# An antibody Fv against an Agrobacterium KTSC domain protein

Target, a KTSC domain-containing protein from Agrobacterium: MKQATWHIGNFAITSYGNGLSYAVVNETDGREFFLQGDDASTWRGQYDAADESSDETALPAFLHQSMSDYATA

Starting binder, heavy and light variable domains: VH: QVQLVQSGAEVKKPGASVKVSCKASGYIFTSSFIHWVRQAPGQGLEWMGYIDPYTGEAKYNEKFKGKATMTSDTSASTAYMELSSLRSDDTAVYYCARARIPGYFALYYWGQGTTVTVSS VL: DIVMTQSPSTLSASVGDRVTITCKASQSIDDYLAWYQQKPGKAPKLLISDADTLESGVPSRFSGSGSGTEFTLTISSLQPDDFATYFCQQDYGSGYTFGQGTKLEIK

Co-folded model of the target and the binder:
Amino acid sequence: MKQATWHIGNFAITSYGNGLSYAVVNETDGREFFLQGDDASTWRGQYDAADESSDETALPAFLHQSMSDYATA
Amino acid sequence: QVQLVQSGAEVKKPGASVKVSCKASGYIFTSSFIHWVRQAPGQGLEWMGYIDPYTGEAKYNEKFKGKATMTSDTSASTAYMELSSLRSDDTAVYYCARARIPGYFALYYWGQGTTVTVSS
Amino acid sequence: DIVMTQSPSTLSASVGDRVTITCKASQSIDDYLAWYQQKPGKAPKLLISDADTLESGVPSRFSGSGSGTEFTLTISSLQPDDFATYFCQQDYGSGYTFGQGTKLEIK
Repeated sequence: MKQATWHIGNFAITSYGNGLSYAVVNETDGREFFLQGDDASTWRGQYDAADESSDETALPAFLHQSMSDYATA
Repeated sequence: QVQLVQSGAEVKKPGASVKVSCKASGYIFTSSFIHWVRQAPGQGLEWMGYIDPYTGEAKYNEKFKGKATMTSDTSASTAYMELSSLRSDDTAVYYCARARIPGYFALYYWGQGTTVTVSS
Repeated sequence: DIVMTQSPSTLSASVGDRVTITCKASQSIDDYLAWYQQKPGKAPKLLISDADTLESGVPSRFSGSGSGTEFTLTISSLQPDDFATYFCQQDYGSGYTFGQGTKLEIK
């Protein structure tokens, strides 16, 4: 399955199967989440919207919110 | 709005070098790879490689190893590609581009292209 | 490297025609294929990713299909704005190889 990892700030993001699933790790505190299926598809759309925003803080803010929403305690 | 704005056209003699710039705006520069694609006159597209601005590491198409050097300057939000030992068959339009997400190498955002002409 | 072969190299058609362009891969690339449109003097424009996913802002008359080794781009009713050169690209393996292009000309 195709895989790529990139970084936004302290977040490491890995895509599997060109976006079938995502693993996201905050490398500062070790918090992480994994999304697949419909959740990955929905999240991908929100990611793209934040990335295309004229507000350059939108994508980092989206990732912080995503960690809050999805990370396991 | 994501924008990639490239440096202007260059005319060079064989044996010289050229450094093309690609200034990024509208996104976090280190969040995505910058790819380089060339197109010789009347020809198709060739992927040359990419720079990962986060790590500073580049990956090259084997065809262009030793010819192209890809770098970036995070403080200037600018990627560079240097071509060395220019020959007439290096005459081409050179594009920078990025995908929406680096896990997809389908190139959604493109610079306007930089024409490099190598003639004696 | 994975070789991408497009056919035809040149296609003449009229406004309103249904047009199909084919791209063949030298090995299976699953659905990791993109289609681009390029007009003279302009950068390529991404139309389709993952073989059949239409990019935002691309007219619905464009569609893609295929998997494995054979892929098609279809324009259901050709418009004047569609006369251009079309490229496929694999993003499955190293090299991220483009097809040689198909020039779509007005008849």

The target site includes strand residues A4 to I8, S15 and Y22, loop residues such as K2 and N18, and a helical surface bearing R44, Y47 and the acidic D48, D51 and E52. Binder residues carry H: for the heavy chain or L: for the light chain, so unprefixed names such as H7 and L59 belong to the target. Numbering is sequential along each chain rather than following an antibody scheme.

All structures and binding outcomes here are computed, not measured. The starting binder, our first running best, has no reliably predicted position on the target.

## Heavy-chain loops CDR-H2 and CDR-H3

The first variant, H:Y54P, replaces a CDR-H2 tyrosine whose contacts cannot be assigned. Were the binder to take on this change, the predicted result would be a loss of binding. Its placement stays uncertain, so contacts offer no explanation.

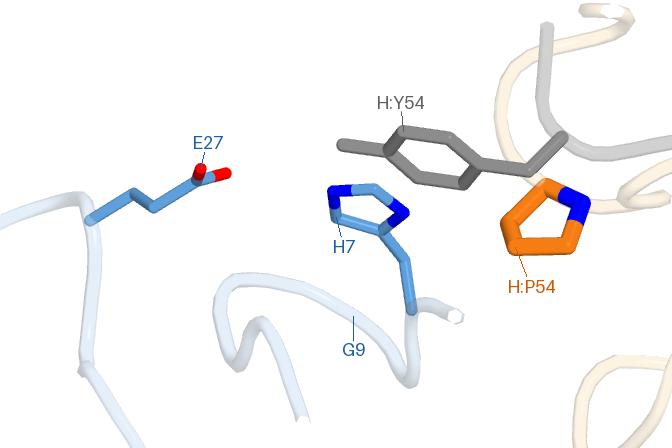
H:Y54P, with the old side chain in gray, the new one in orange, and target H7, G9 and E27 in blue. Each close-up shows one of several predicted models, with close polar atoms joined by dashes; the text counts only contacts that most of the models share.

H:Y54N swaps the same tyrosine for a small amide. This binder is a weaker predicted hit than the running best. Again there is no dependable pose to interpret, and the tyrosine stays.

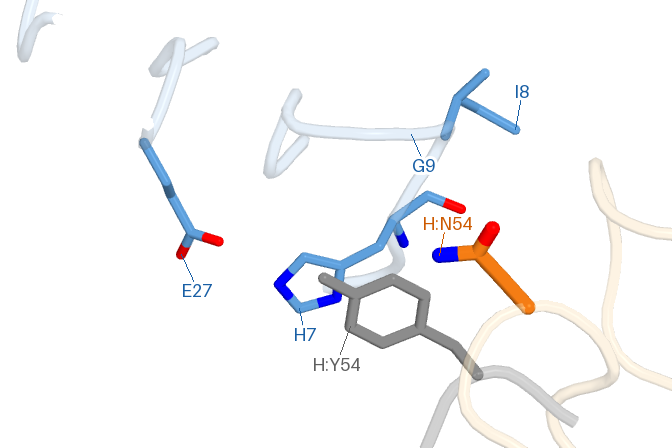
H:Y54N with target H7, I8, G9 and E27.

H:Y104S shrinks a CDR-H3 tyrosine, also without assignable contacts. Predicted affinity is higher, and this variant becomes the running best. The binder now has a defined pose, with the serine grazing K2 and N18. Removing the ring may let the loop settle against the target.

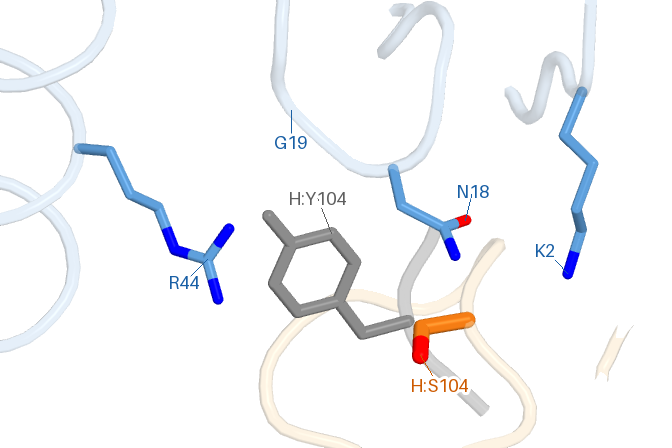
H:Y104S with target K2, N18, G19 and R44.

## Contacts from CDR-L2 and CDR-H1

L:D50Q replaces a CDR-L2 aspartate that hydrogen-bonds to N18. Given this change, modelled binding drops sharply. The pose becomes uncertain, perhaps because the longer, neutral glutamine cannot reproduce a bond that helps position this version of the binder.

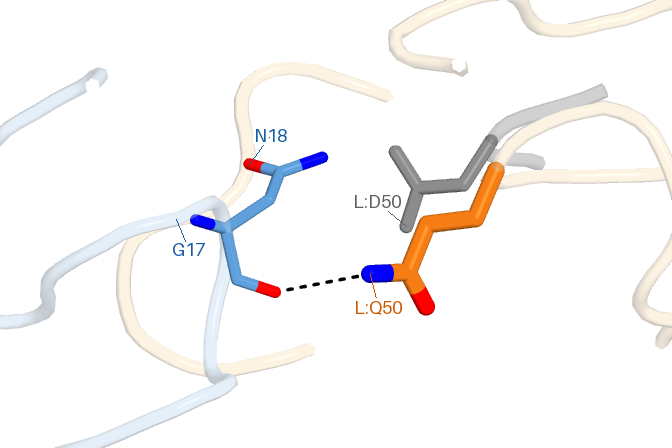
L:D50Q with target G17 and N18.

In CDR-H1, H:I28T alters an isoleucine resting against P60. Adopting it would be expected to weaken binding. The threonine only brushes D51, E56 and L59. H:Y27 and H:S31 gain contacts with D51, but H:R100 loses its salt bridge to target E52. A smaller, polar side chain probably fills this spot less well.

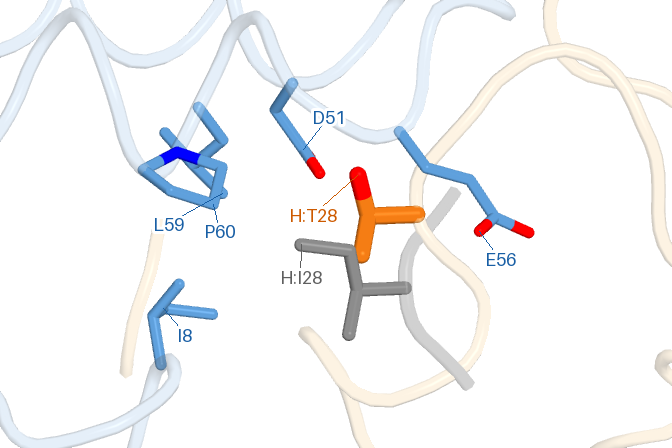
H:I28T with target D51, E56, L59 and P60.

## CDR-H2 and the strand around H7

H:Y54N returns, now in the binder carrying H:Y104S, where the tyrosine lies against target H7. The variant is a much weaker predicted hit than the running best. No reliable pose remains, suggesting that the broad ring gives support that asparagine cannot.

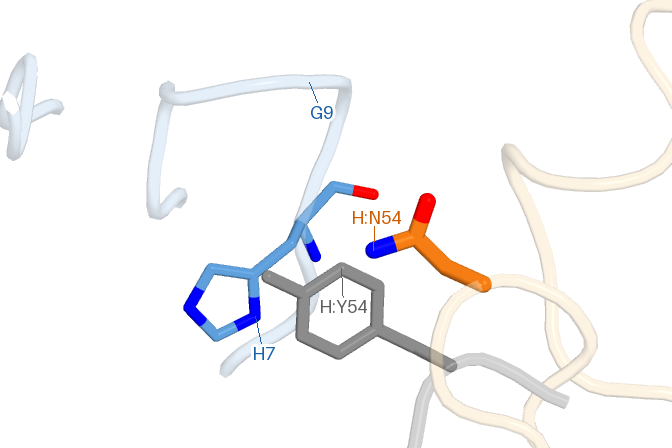
H:Y54N with target H7 and G9.

H:D52E adds one methylene to an aspartate that has no consistent target contact. Computed affinity is far higher, making this the running best. The glutamate packs against W6 and H7 and hydrogen-bonds to both the backbone and side chain of H7, so extra reach is the likely advantage.

The pose also shifts. H:V2 meets target E52, H:Y27 meets D51, and H:I28 forms a backbone-to-backbone hydrogen bond with D51. Meanwhile, H:R100 gives up its salt bridge to target E52, and H:I101 leaves W6 and R44.

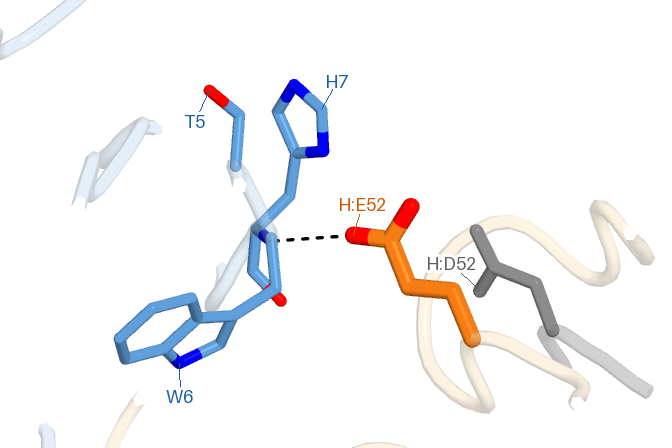
H:D52E with target T5, W6 and H7.

## Heavy-chain loops beside the helix and W6

H:R98P replaces the CDR-H3 arginine that forms a salt bridge with D51. Predicted binding falls steeply. Proline makes no lasting contact, H:S31 loses its backbone hydrogen bonds to W6 and Y47, and new salt bridges from H:R100 to D51 and E52 do not compensate. Both the lost charge and proline's restricted backbone may contribute.

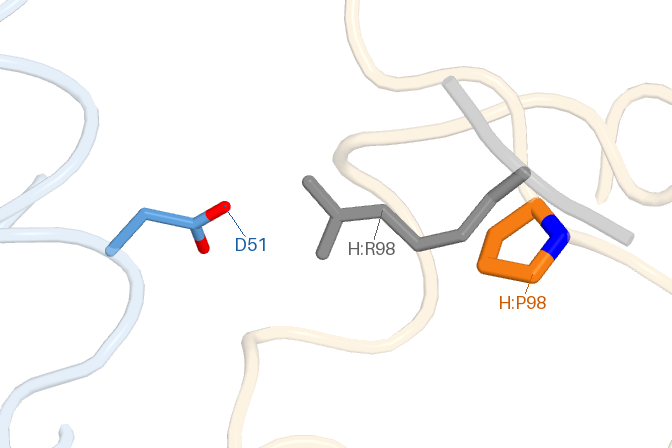
H:R98P with target D51.

The next variant pairs H:T30R with H:G103S. The threonine lightly touches W6, H7 and I8, while the glycine skims A4, W6, S15 and N18. Taking on both changes would bring a large predicted loss of binding. The arginine only grazes H7, the serine presses on W6, and backbone hydrogen bonds from H:I28 to D51 and H:S31 to W6 disappear. Crowding near W6 is plausible, but the two changes cannot be judged separately.

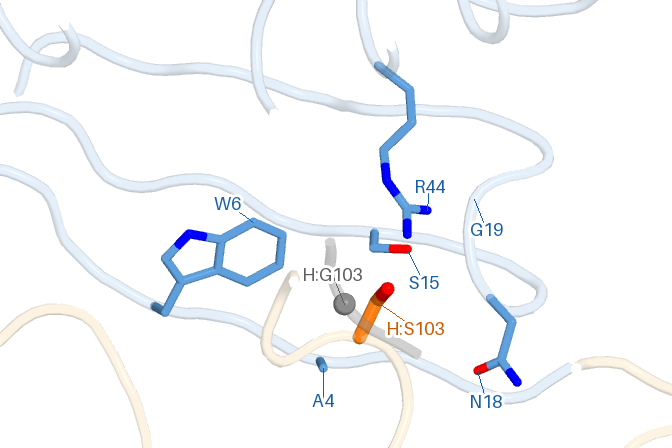
H:G103S with target A4, W6, S15 and N18.

## The light chain at K2 and N18

L:Y32E replaces a CDR-L1 tyrosine that packs against K2, G17 and N18 and hydrogen-bonds to the K2 backbone. This binder is modelled as a far weaker hit than the running best. Glutamate scarcely reaches K2 despite their opposite charges, so it apparently supplies little in place of the ring's contacts.

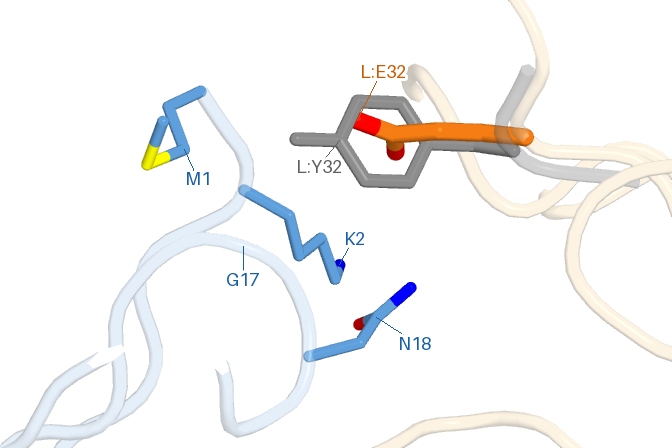
L:Y32E with target M1, K2, G17 and N18.

L:Y32D changes that same tyrosine, this time alongside L:D91I in CDR-L3. The old L:D91 makes a salt bridge and a backbone hydrogen bond with K2, and also hydrogen-bonds to N18. The variant's predicted affinity is higher, and both changes enter the running best.

L:D32 only brushes G17 and N18, whereas L:I91 packs against N18 and makes a backbone hydrogen bond to it. N18 loses its bond with L:D50 but gains a backbone hydrogen bond with H:F105, while L:Y96 settles against K2 and H:I101 against R44. A better fit around N18 may outweigh the lost contacts, though the credit belongs to the pair.

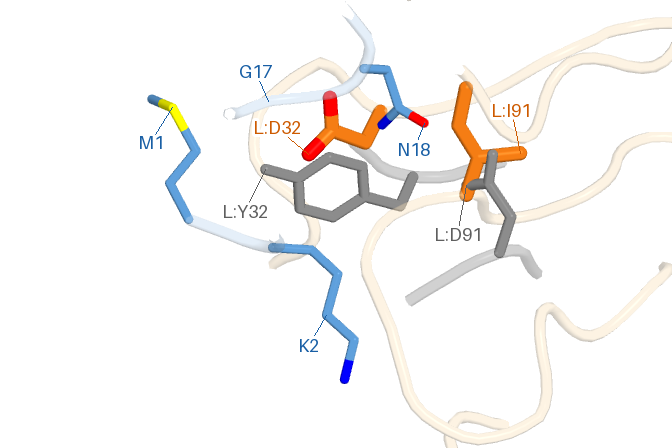
L:Y32D and L:D91I with target K2, G17 and N18.

L:I91N puts a similarly sized polar residue in place of the isoleucine lying against N18. Modelled binding drops. The backbone hydrogen bond survives but the packing does not, which suggests that the nonpolar side chain itself contributes.

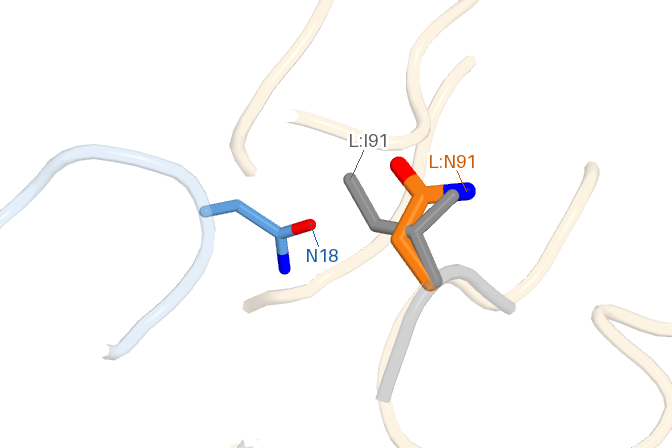
L:I91N with target N18.

H:G26R and L:I91R together replace a CDR-H1 glycine grazing target E52 and that same isoleucine on N18. Were the binder to adopt them, binding would be expected to suffer greatly. H:R26 only skims D51 and E52, and L:R91 only skims K2 and N18. The lost hold on N18 is a plausible cause, although the heavy-chain change may share the blame.

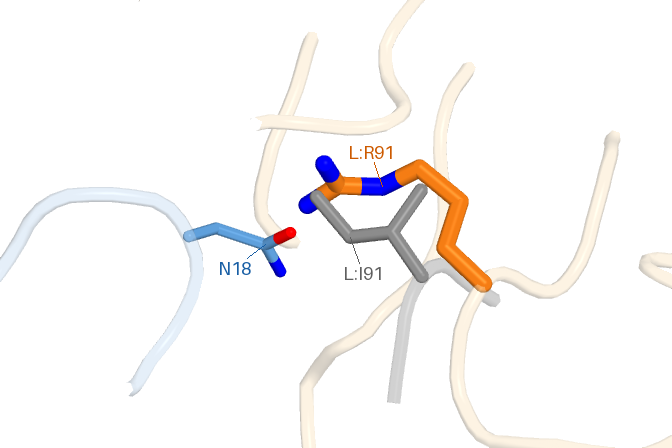
L:I91R with target N18.

## CDR-H1 and CDR-H2 across helix and strand

H:S31W comes with H:T55F. The serine packs against Y47 and D51, hydrogen-bonds to D51, and makes backbone hydrogen bonds to W6 and Y47. The threonine rests on target H7. With both changes, the binder is a much weaker predicted hit.

The phenylalanine still meets H7, while the tryptophan spreads over I8, D51, E56, L59 and P60 without the serine's hydrogen bonds. H:Y27 loses its packing on D51, and H:I28 its backbone-to-backbone bond there. Tryptophan's bulk may disrupt this network, but the variant does not isolate it.

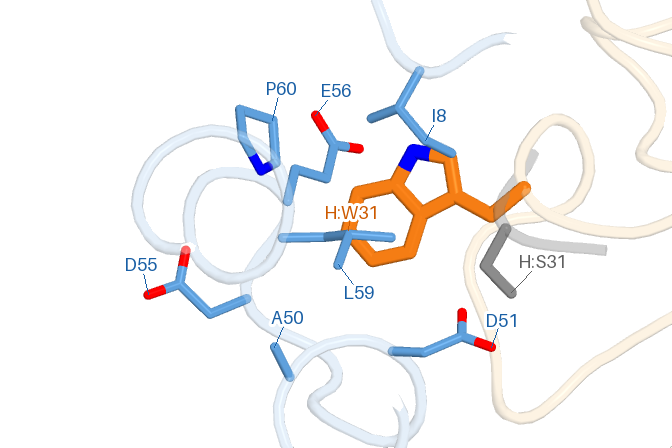
H:S31W with target I8, D51, E56, L59 and P60.

## The middle of CDR-H3

H:G103A adds a methyl group to the glycine skimming A4, W6, S15 and N18. Computed affinity is far lower than that of the running best. Alanine packs against W6 and its backbone bonds to that of M1, but the pose shifts, breaking contacts of H:Y27 and H:I28 with D51. As the earlier serine variant also suggests, this position may lack room for a side chain or need glycine's backbone freedom.

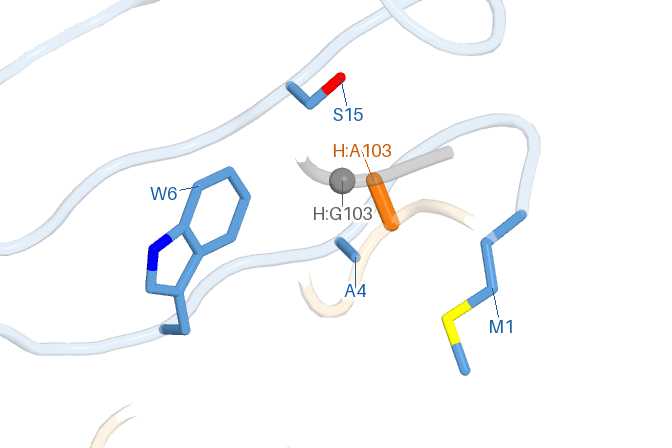
H:G103A with target M1, A4, W6 and S15.

H:S104D introduces a negative charge where the serine now packs against N18. Predicted binding drops heavily. Aspartate still touches N18, but N18 loses its hydrogen bond with H:F105 and its packing with L:I91. The larger, charged group probably disturbs this meeting point of the two chains.

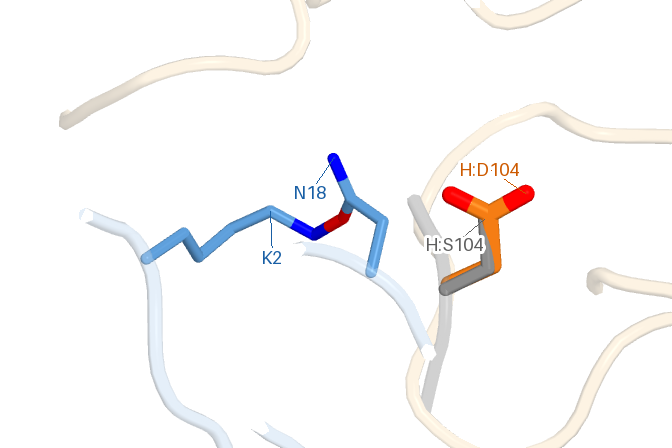
H:S104D with target K2 and N18.

H:S104R replaces the same serine on N18 with a long, positive side chain. Accepting it would mean a loss of predicted binding. The arginine lies against the likewise positive R44, and the pose shifts at the expense of CDR-H1 contacts with D51. Repulsion may contribute, while serine's advantage over tyrosine, aspartate and arginine alike points to a preference for small size.

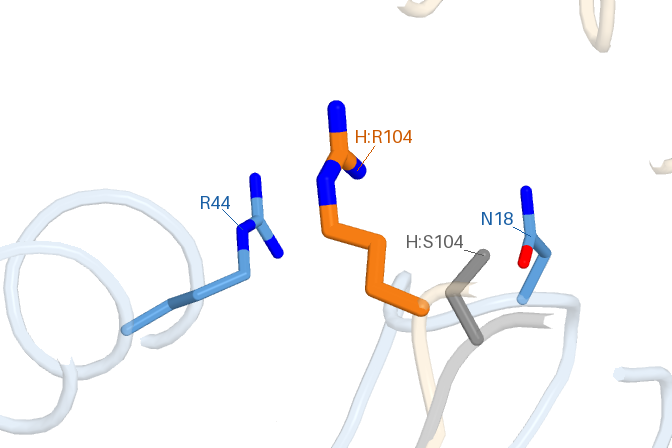
H:S104R with target N18 and R44.

H:P102K replaces a proline nestled among W6, Y22, R44, Y47 and D48, with a backbone hydrogen bond to Y22. This binder is computed to be a far weaker hit than the running best. Lysine makes only a backbone hydrogen bond to D48, and new H:R100 salt bridges to D48 and E52 do not make up the difference. Proline's compact ring probably suits this partly aromatic patch while holding the loop in shape.

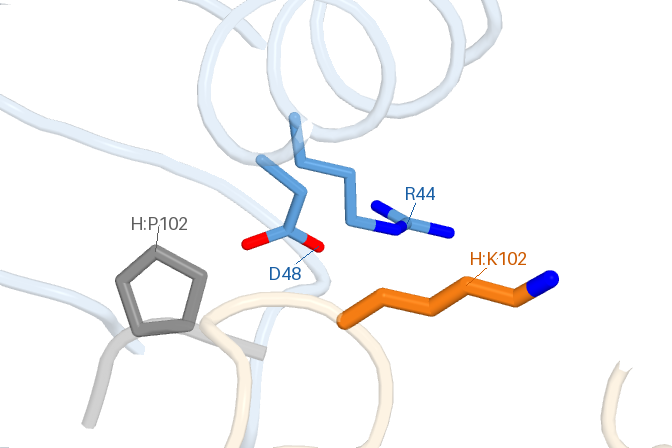
H:P102K with target R44 and D48, the old binder overlaid on the new pose.

## What the target wants from a binder

The best design overall carries H:D52E, H:Y104S, L:Y32D and L:D91I. It has a confidently modelled interface and is predicted to bind far better than the start.

Its sequence: VH: QVQLVQSGAEVKKPGASVKVSCKASGYIFTSSFIHWVRQAPGQGLEWMGYIEPYTGEAKYNEKFKGKATMTSDTSASTAYMELSSLRSDDTAVYYCARARIPGSFALYYWGQGTTVTVSS VL: DIVMTQSPSTLSASVGDRVTITCKASQSIDDDLAWYQQKPGKAPKLLISDADTLESGVPSRFSGSGSGTEFTLTISSLQPDDFATYFCQQIYGSGYTFGQGTKLEIK

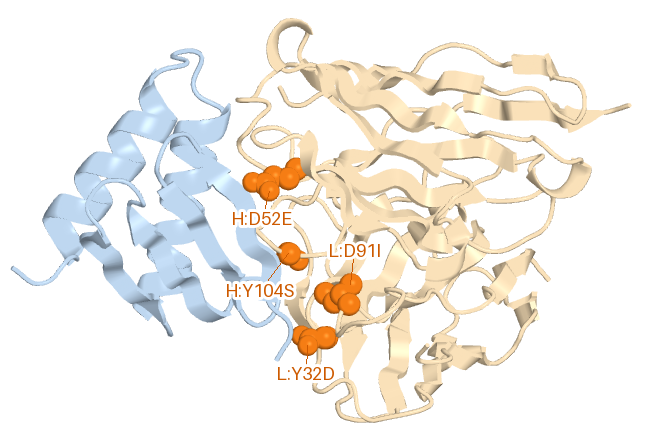
The final complex, with the target in pale blue, the binder in pale orange, and side chains that differ from the start as orange spheres.

The predictions favor a compact CDR-H3, with proline at H:102 against W6, Y22 and Y47, glycine at H:103, and a small, neutral serine at H:104. Along the strand at target H7, they favor glutamate's reach at H:52 and an aromatic ring at H:54. Target D51 is best served by a salt bridge from H:R98 and hydrogen bonds from the small H:S31 and the backbone of the nonpolar H:I28. At N18, they favor isoleucine at L:91, modelled alongside aspartate at L:32.

The same predictions argue against bulk or charge at H:102 to H:104, against losing H:R98, and against removing the L:Y32 ring without other support near N18. They also discourage giving up the CDR-H1 hydrogen bonds for new packing or salt bridges elsewhere, since added contacts can come at the cost of the overall fit.